Target, an ERAP1-like C-terminal domain-containing protein from a Candidatus Bathyarchaeota archaeon: MNKNTSPLTRSPTSSRFSIRLLPKVLQTKRDDNSSLLRGIVAARLVLLDDKYAKEASSRFKDIADVEPDMKESVIIGYARSTNDYDGLLDRYKKSTTDENRLRYLEALTSFKKPELIAKTLDFALGGNVKRQDIRNVISYATNNPEAKDVTWQWFKTNIEKLIKIYEGTAQLSGTMRAYVSILGVGHVSEAERLFNEHPIPGADATLERLRIHDRLARVVSTS

Starting design, a 63-residue helical minibinder: MDVLEFLEEIMAHYKKNEKFEKVFEDFIKFIETYPTYFGRSDHMNFFLEQMIKYVKKEDEKEE

A model of the two together, with the target as the first chain:
Amino acid sequence: MNKNTSPLTRSPTSSRFSIRLLPKVLQTKRDDNSSLLRGIVAARLVLLDDKYAKEASSRFKDIADVEPDMKESVIIGYARSTNDYDGLLDRYKKSTTDENRLRYLEALTSFKKPELIAKTLDFALGGNVKRQDIRNVISYATNNPEAKDVTWQWFKTNIEKLIKIYEGTAQLSGTMRAYVSILGVGHVSEAERLFNEHPIPGADATLERLRIHDRLARVVSTS
Amino acid sequence: MDVLEFLEEIMAHYKKNEKFEKVFEDFIKFIETYPTYFGRSDHMNFFLEQMIKYVKKEDEKEE
């Protein structure tokens, strides 16, 4: 008998917490805030669980009929289950609304294979996407656990280009704060050196936030 | 909210050390105070990712 029989632990087999319980939460009708939260949780789960990603992916053929809050997780699940770079790129190029364009751009950063994520990052910086979409690509890649290392290396290689793109805008420090405070997890000393070499406004606040995230990740990894 | 109640169940279930529990408590308080902004925060997305990873590791230990 597995010892995880408490009321808070529903399944002791392979995953008792979020994998099994989150689908139940996702099925219950909610107000607007609960529906938003459901979509966020589903999108995180498909990035971390291959079985749930495959389940979500099965709805992709009928994506037009998927409820709005679940479209993100279905599209991410498809990307993770299939690594269909060419198909998702085609959908990105053919998108006629900003909503769909961004959904497929996110899908292009959601692969499990780092080489495909690197391909998307290079595509974005190579003049193939709008300036604001470059920021979105980096943000989406930041949220994909398999993308973090390749995106961090890409960021270091291209930091001067990225600073130049956002130079003189209010977005420079905010963009760098959002990216580095998560991408730099596991690379804190390297991030410190990088900002010494490439000073930007708000670097101290970014590094402080990075240290907090890095501490949390270490606690989770060593628990 | 049902999702917030779910997150609280996770926290209550796992025996806590002070470092992780404090961070998770701050996260829950933030959600309760600003629920409309939950999905637009990289901090909340990163925290949720760490929670899911933690739970998966705990499940593996008990197998």

The site is largely helical. Binder helix 1 lies against target Phe17 and Leu37, helix 2 against Leu216 and Val219, and helix 3 spans Arg44, Leu48, Ile182 and the helix bearing His213. All structures and binding effects here are computed, and none is measured. Each step alters the template, the best design so far.

## Step 1: E49Q

Binder Glu49, in helix 3, rests on target Leu48 and forms a salt bridge with Lys148. The E49Q variant's predicted interaction gains greatly in strength, and it becomes the template. Gln49 keeps Leu48 and hydrogen-bonds to target Arg44 and the Asn143 backbone. An amide both donates and accepts hydrogen bonds, which probably suits these partners better than a carboxylate.

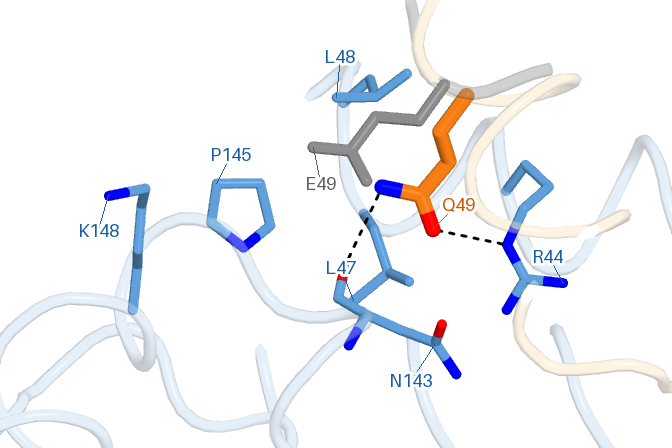
E49Q near target Arg44, Asn143 and Lys148, with the old side chain gray, the new one orange and target residues blue. In every panel, a dashed line is a polar contact in that particular model; only those that persist from model to model count as bonds in the text.

## Step 2: F47Y

Binder Phe47, in helix 3, packs against target Leu216. In simulations, the F47Y variant binds far less favorably than the template. Tyr47 adds a hydrogen bond to target His213, but the binder shifts and its Phe30 leaves that histidine. Accommodating the hydroxyl may cost more than the bond returns.

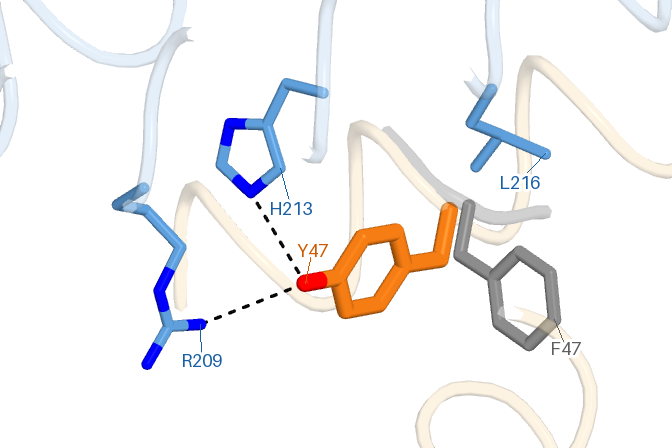
F47Y with target Arg209, His213 and Leu216.

## Step 3: Q49H

Binder Gln49 links target Arg44 and the Asn143 backbone. Relative to the template, Q49H sharply weakens the predicted association. No reliable placement emerges, so any explanation is tentative: a rigid imidazole may not reproduce the amide's bonding geometry.

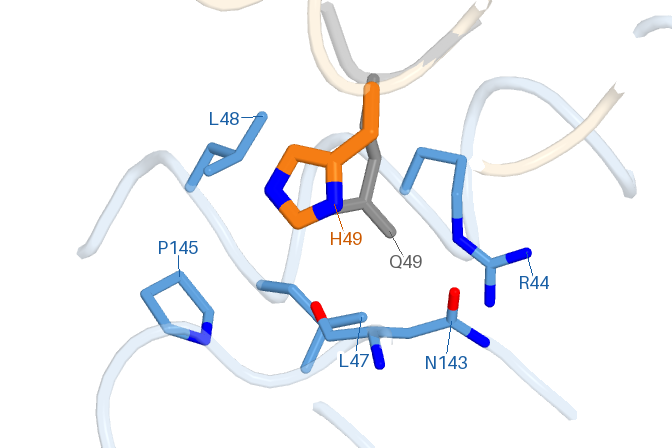
Q49H with target Arg44, Leu48 and Asn143.

## Step 4: Q49M

Besides its hydrogen bonds, binder Gln49 leans on target Arg44 and Leu48. According to the model, Q49M likely diminishes binding substantially. Met49 touches both and adds target Leu47, but the hydrogen bonds vanish and the binder moves. Nonpolar contact apparently cannot replace the amide.

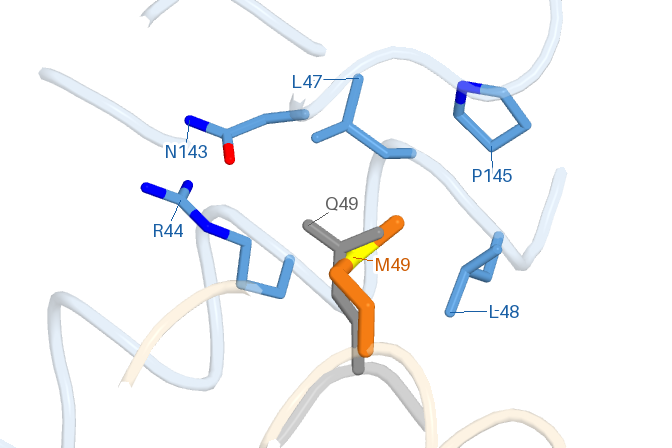
Q49M with target Arg44, Leu47 and Leu48.

## Step 5: V23T

Binder Val23, in helix 2, contacts target Arg215, Leu216 and Val219. With V23T, binding is expected to weaken markedly. Thr23 retains only Leu216. The side chains are similar in shape, so the likely cause is a hydroxyl replacing a methyl against a mostly nonpolar surface.

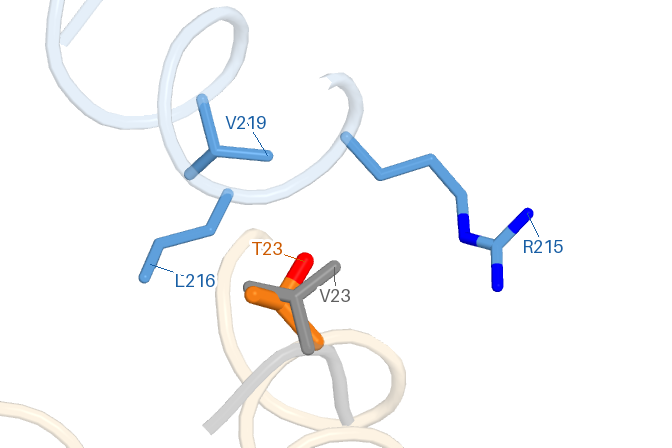
V23T with target Arg215, Leu216 and Val219.

## Step 6: Y54W

Binder Tyr54, in helix 3, lies on target Val220 and Ser223. The Y54W variant's modelled interaction loses much of the template's strength. Trp54 hydrogen-bonds to Ser223 but leaves Val220, and binder Phe20 loses target Val219 and Val220 as the binder shifts. The indole may be too bulky here.

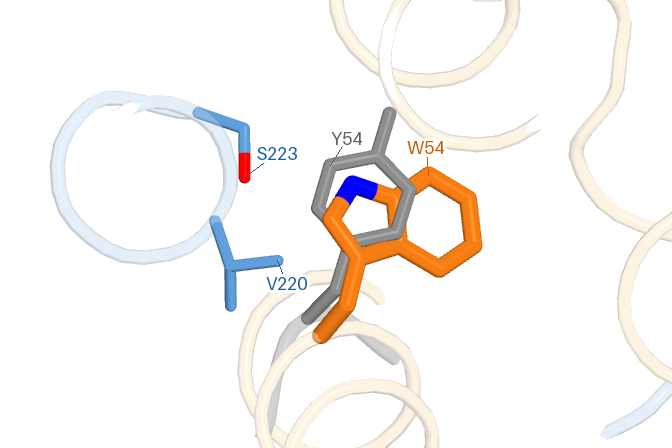
Y54W with target Val220 and Ser223.

## Step 7: N45A

Binder Asn45, in helix 3, touches and hydrogen-bonds to target Arg44. In simulations, the N45A variant binds much less favorably. Its position on the target is uncertain. Alanine removes both bulk and polarity, and either might matter.

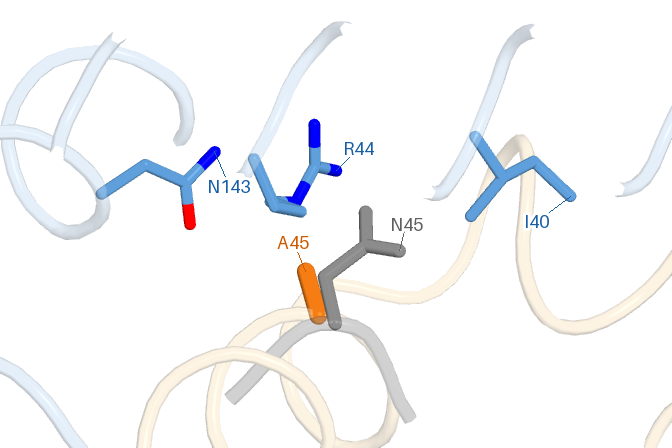
N45A with target Ile40, Arg44 and Asn143.

## Step 8: D2I

Binder Asp2, in the N-terminal loop, only grazes target Leu37. D2I considerably weakens the computed association. Ile2 finds no lasting partner, the binder moves, and its Gln49 loses the bond to target Arg44. Local contacts do not explain this, although aspartate often stabilizes the start of a helix.

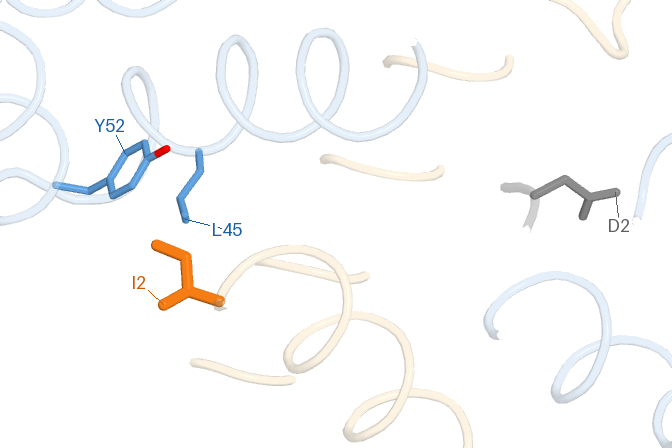
D2I, with the old binder laid onto the new pose, and target Leu45 and Tyr52.

## Step 9: D42L

Binder Asp42, in helix 3, hydrogen-bonds to target Ser139. By the model's account, D42L likely enhances binding greatly, and the variant becomes the template. Leu42 nestles against target Ser139, Ala178, Tyr179 and Ile182. Covering this largely hydrophobic patch probably outweighs the lost bond and avoids stripping water from a charge.

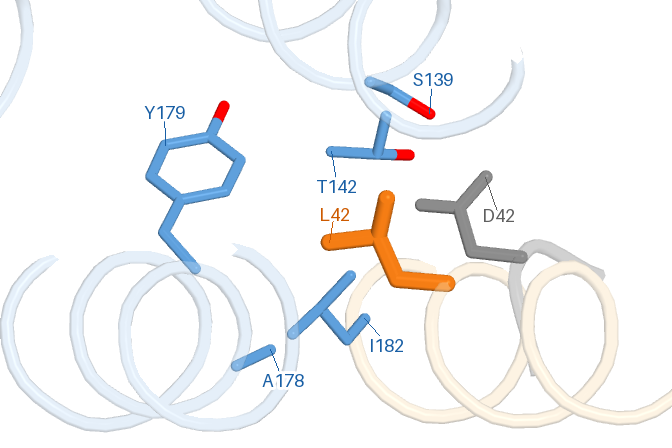
D42L with target Ser139, Ala178, Tyr179 and Ile182.

## Step 10: Q50L

Binder Gln50, in helix 3, sits against target Leu216 and Ala217. With Q50L, binding is expected to fall steeply. Leu50 keeps both and adds target Val220, while binder Val23 and Asp26 lose target Ile212. The local contacts do not account for the decline, though helix 2 may be seated less well.

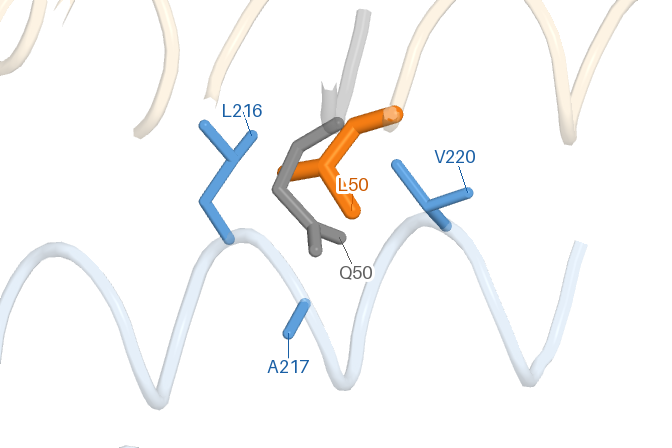
Q50L with target Leu216, Ala217 and Val220.

## Step 11: K61F

Binder Lys61, late in helix 3, hydrogen-bonds to the backbone of target Ser223. The K61F variant's predicted interaction is far weaker than the template's. Phe61 makes no persistent contact. A flexible cation plausibly suits the target's C-terminus better than a ring that cannot donate a hydrogen bond.

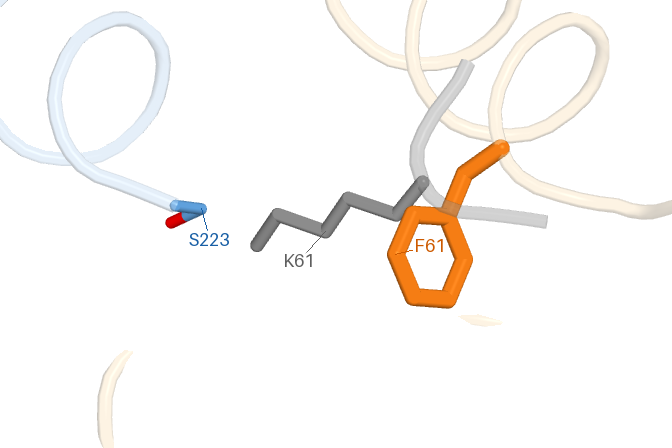
K61F with target Ser223.

## Step 12: Y14M/Q49E/D59E

Binder Tyr14, in helix 1, brushes target Phe17, and Gln49 bonds to target Arg44 and Asn143. Binder Asp59, in helix 3, bonds to the target's Ser18–Arg20 loop. In simulations, the Y14M/Q49E/D59E variant binds far less favorably.

The binder shifts, leaving Met14 in faint contact with target Val220. Glu49 trades the amide's bonds for a salt bridge to target Lys148, while Glu59 stays on the loop. Step 1 makes Q49E a suspect, but the effects are not separated here.

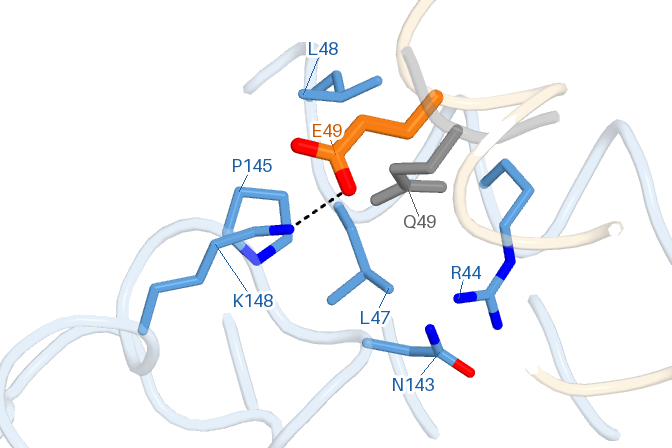
Q49E with target Arg44, Asn143 and Lys148.

## Step 13: I10M/H13A/I52L

In binder helix 1, Ile10 touches target Phe17, and His13 lies along Ser15–Phe17, bonding to the Ser15 backbone. Binder Ile52, in helix 3, contacts target Arg44 and Leu48. Together, I10M/H13A/I52L strengthen the predicted association, and the variant becomes the template.

Met10 and Ala13 meet target Phe17, and Leu52 keeps Arg44. Binder Met1 and Phe6 gain target Leu8, and binder Glu9 bonds to target Ser6. This added contact with the target's N-terminal loop may explain the gain, though no single substitution can be credited. Binder Asn45 loses its bond to target Arg44, so that bond seems dispensable here.

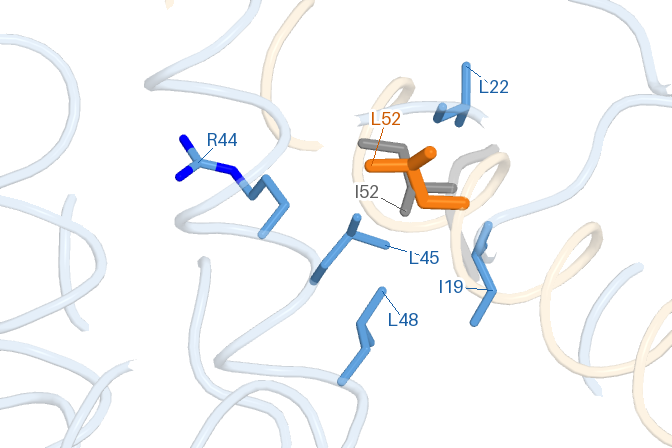
I52L with target Leu22, Arg44 and Leu48.

## Step 14: D59E

Binder Asp59 forms salt bridges with target Arg10 and Arg20 and hydrogen bonds with Ser18 and the Ile19 backbone. The model indicates that D59E likely has little effect on binding, and the template stands. Glu59 loses Arg10 but keeps the other partners, suggesting that this loop accommodates either acid.

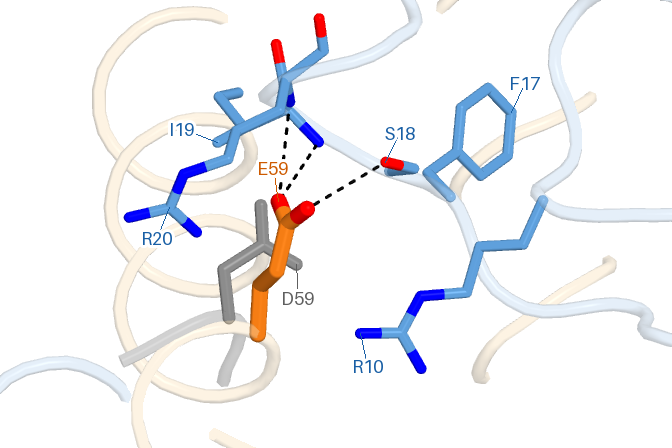
D59E with target Arg10, Ser18, Ile19 and Arg20.

## Step 15: Y14M

Binder Tyr14 now packs against target Arg16 and Phe17 and bonds to the Phe17 backbone. With Y14M, binding is expected to weaken severely. Met14 holds no stable contact, and the binder moves. Tyrosine's ring and hydroxyl probably anchor helix 1, and their removal may also have contributed in step 12.

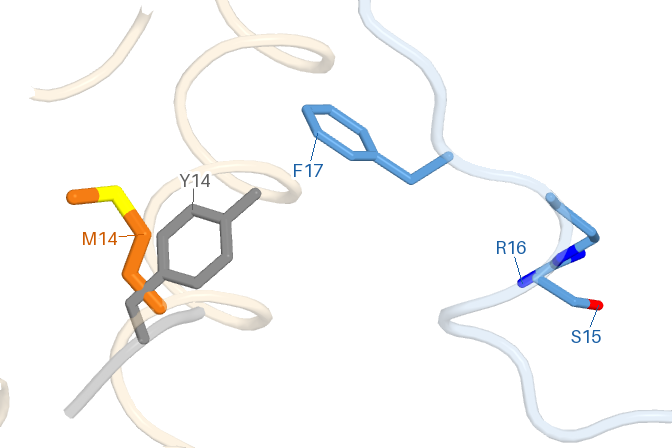
Y14M with target Ser15, Arg16 and Phe17.

## Step 16: Q50L

In the current template, binder Gln50 still contacts target Leu216 and Ala217. The Q50L variant's computed interaction again loses much of its strength. Leu50 keeps both neighbors, but helix 1 releases target Ser6 and Leu8. As in step 10, the losses lie elsewhere and the cause is unclear.

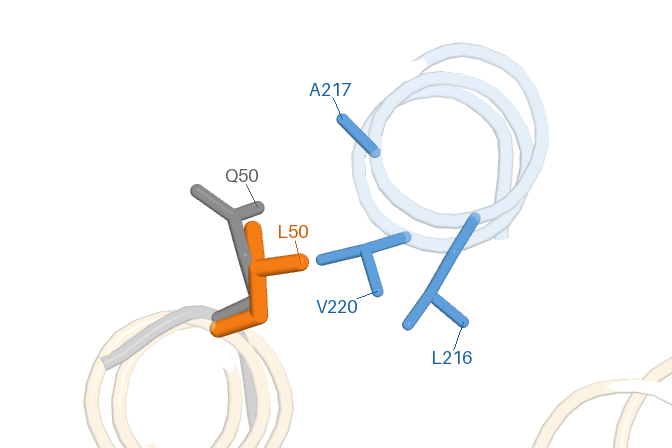
Q50L with target Leu216, Ala217 and Val220.

## Step 17: F6N/E9W/D26E

In helix 1, binder Phe6 sits among target Leu8, Phe17, Leu22, Leu37 and Val41, and binder Glu9 bonds to target Ser6. In helix 2, binder Asp26 touches target Ile212 and pairs with Arg215. In simulations, the F6N/E9W/D26E variant binds far less favorably.

The binder shifts, and none of the new side chains keeps a partner. Removing Phe6 from its hydrophobic cluster is a plausible cause, but no variant isolates it.

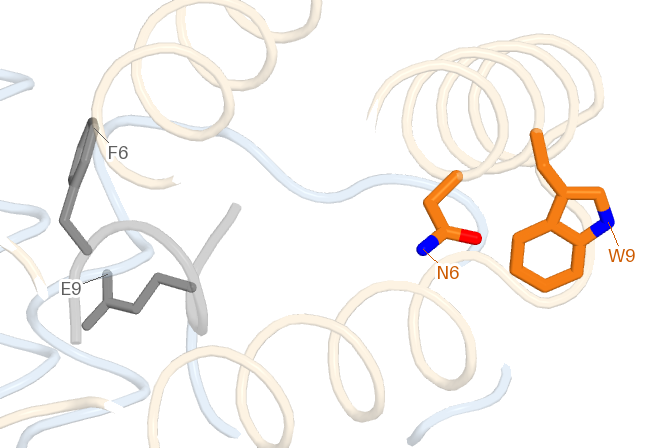
F6N/E9W, with the old binder laid onto the new pose and no target residue near enough to be drawn.

## What the predictions favor

The best design, from step 13, carries I10M/H13A/D42L/E49Q/I52L: MDVLEFLEEMMAAYKKNEKFEKVFEDFIKFIETYPTYFGRSLHMNFFLQQMLKYVKKEDEKEE

Its interface is modelled with confidence, and its predicted binding far exceeds that of the starting design.

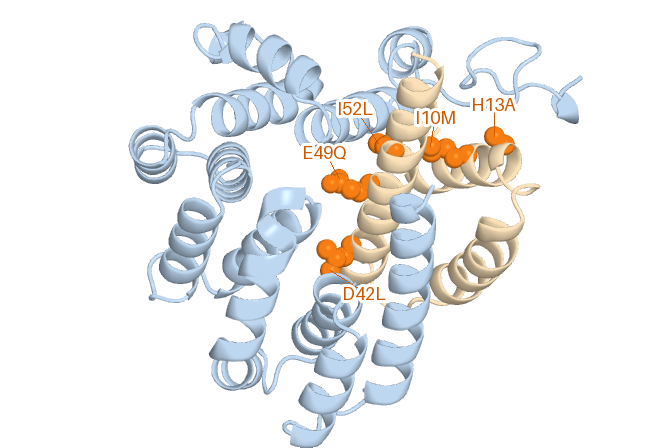
The final complex, target pale blue and binder pale orange, with side chains that differ from the start as orange spheres.

The predictions favor hydrophobic packing with well-placed polar groups. In binder helix 3, position 42 is best served by leucine against target Ala178, Tyr179 and Ile182, and position 49 by glutamine bonded to the Asn143 backbone. Binder Val23, Phe47 and Tyr54 supply nonpolar surface along the target's Leu216–Val220 stretch, where Phe20 and Phe46 also pack nearby. In helix 1, Tyr14 holds the target's Arg16–Phe17 segment, and Phe6 fills the adjacent hydrophobic cluster. Either acid serves at binder position 59, beside target Arg20.

The predictions disfavor added hydroxyls at binder positions 23 and 47, tryptophan at 54, methionine at 14, and glutamate, histidine or methionine at 49. They also favor keeping binder Asp2, Asn45, Gln50 and Lys61 over the nonpolar replacements tried. Added hydrophobicity appears to help only where the target offers a matching patch and the rest of the binder stays seated.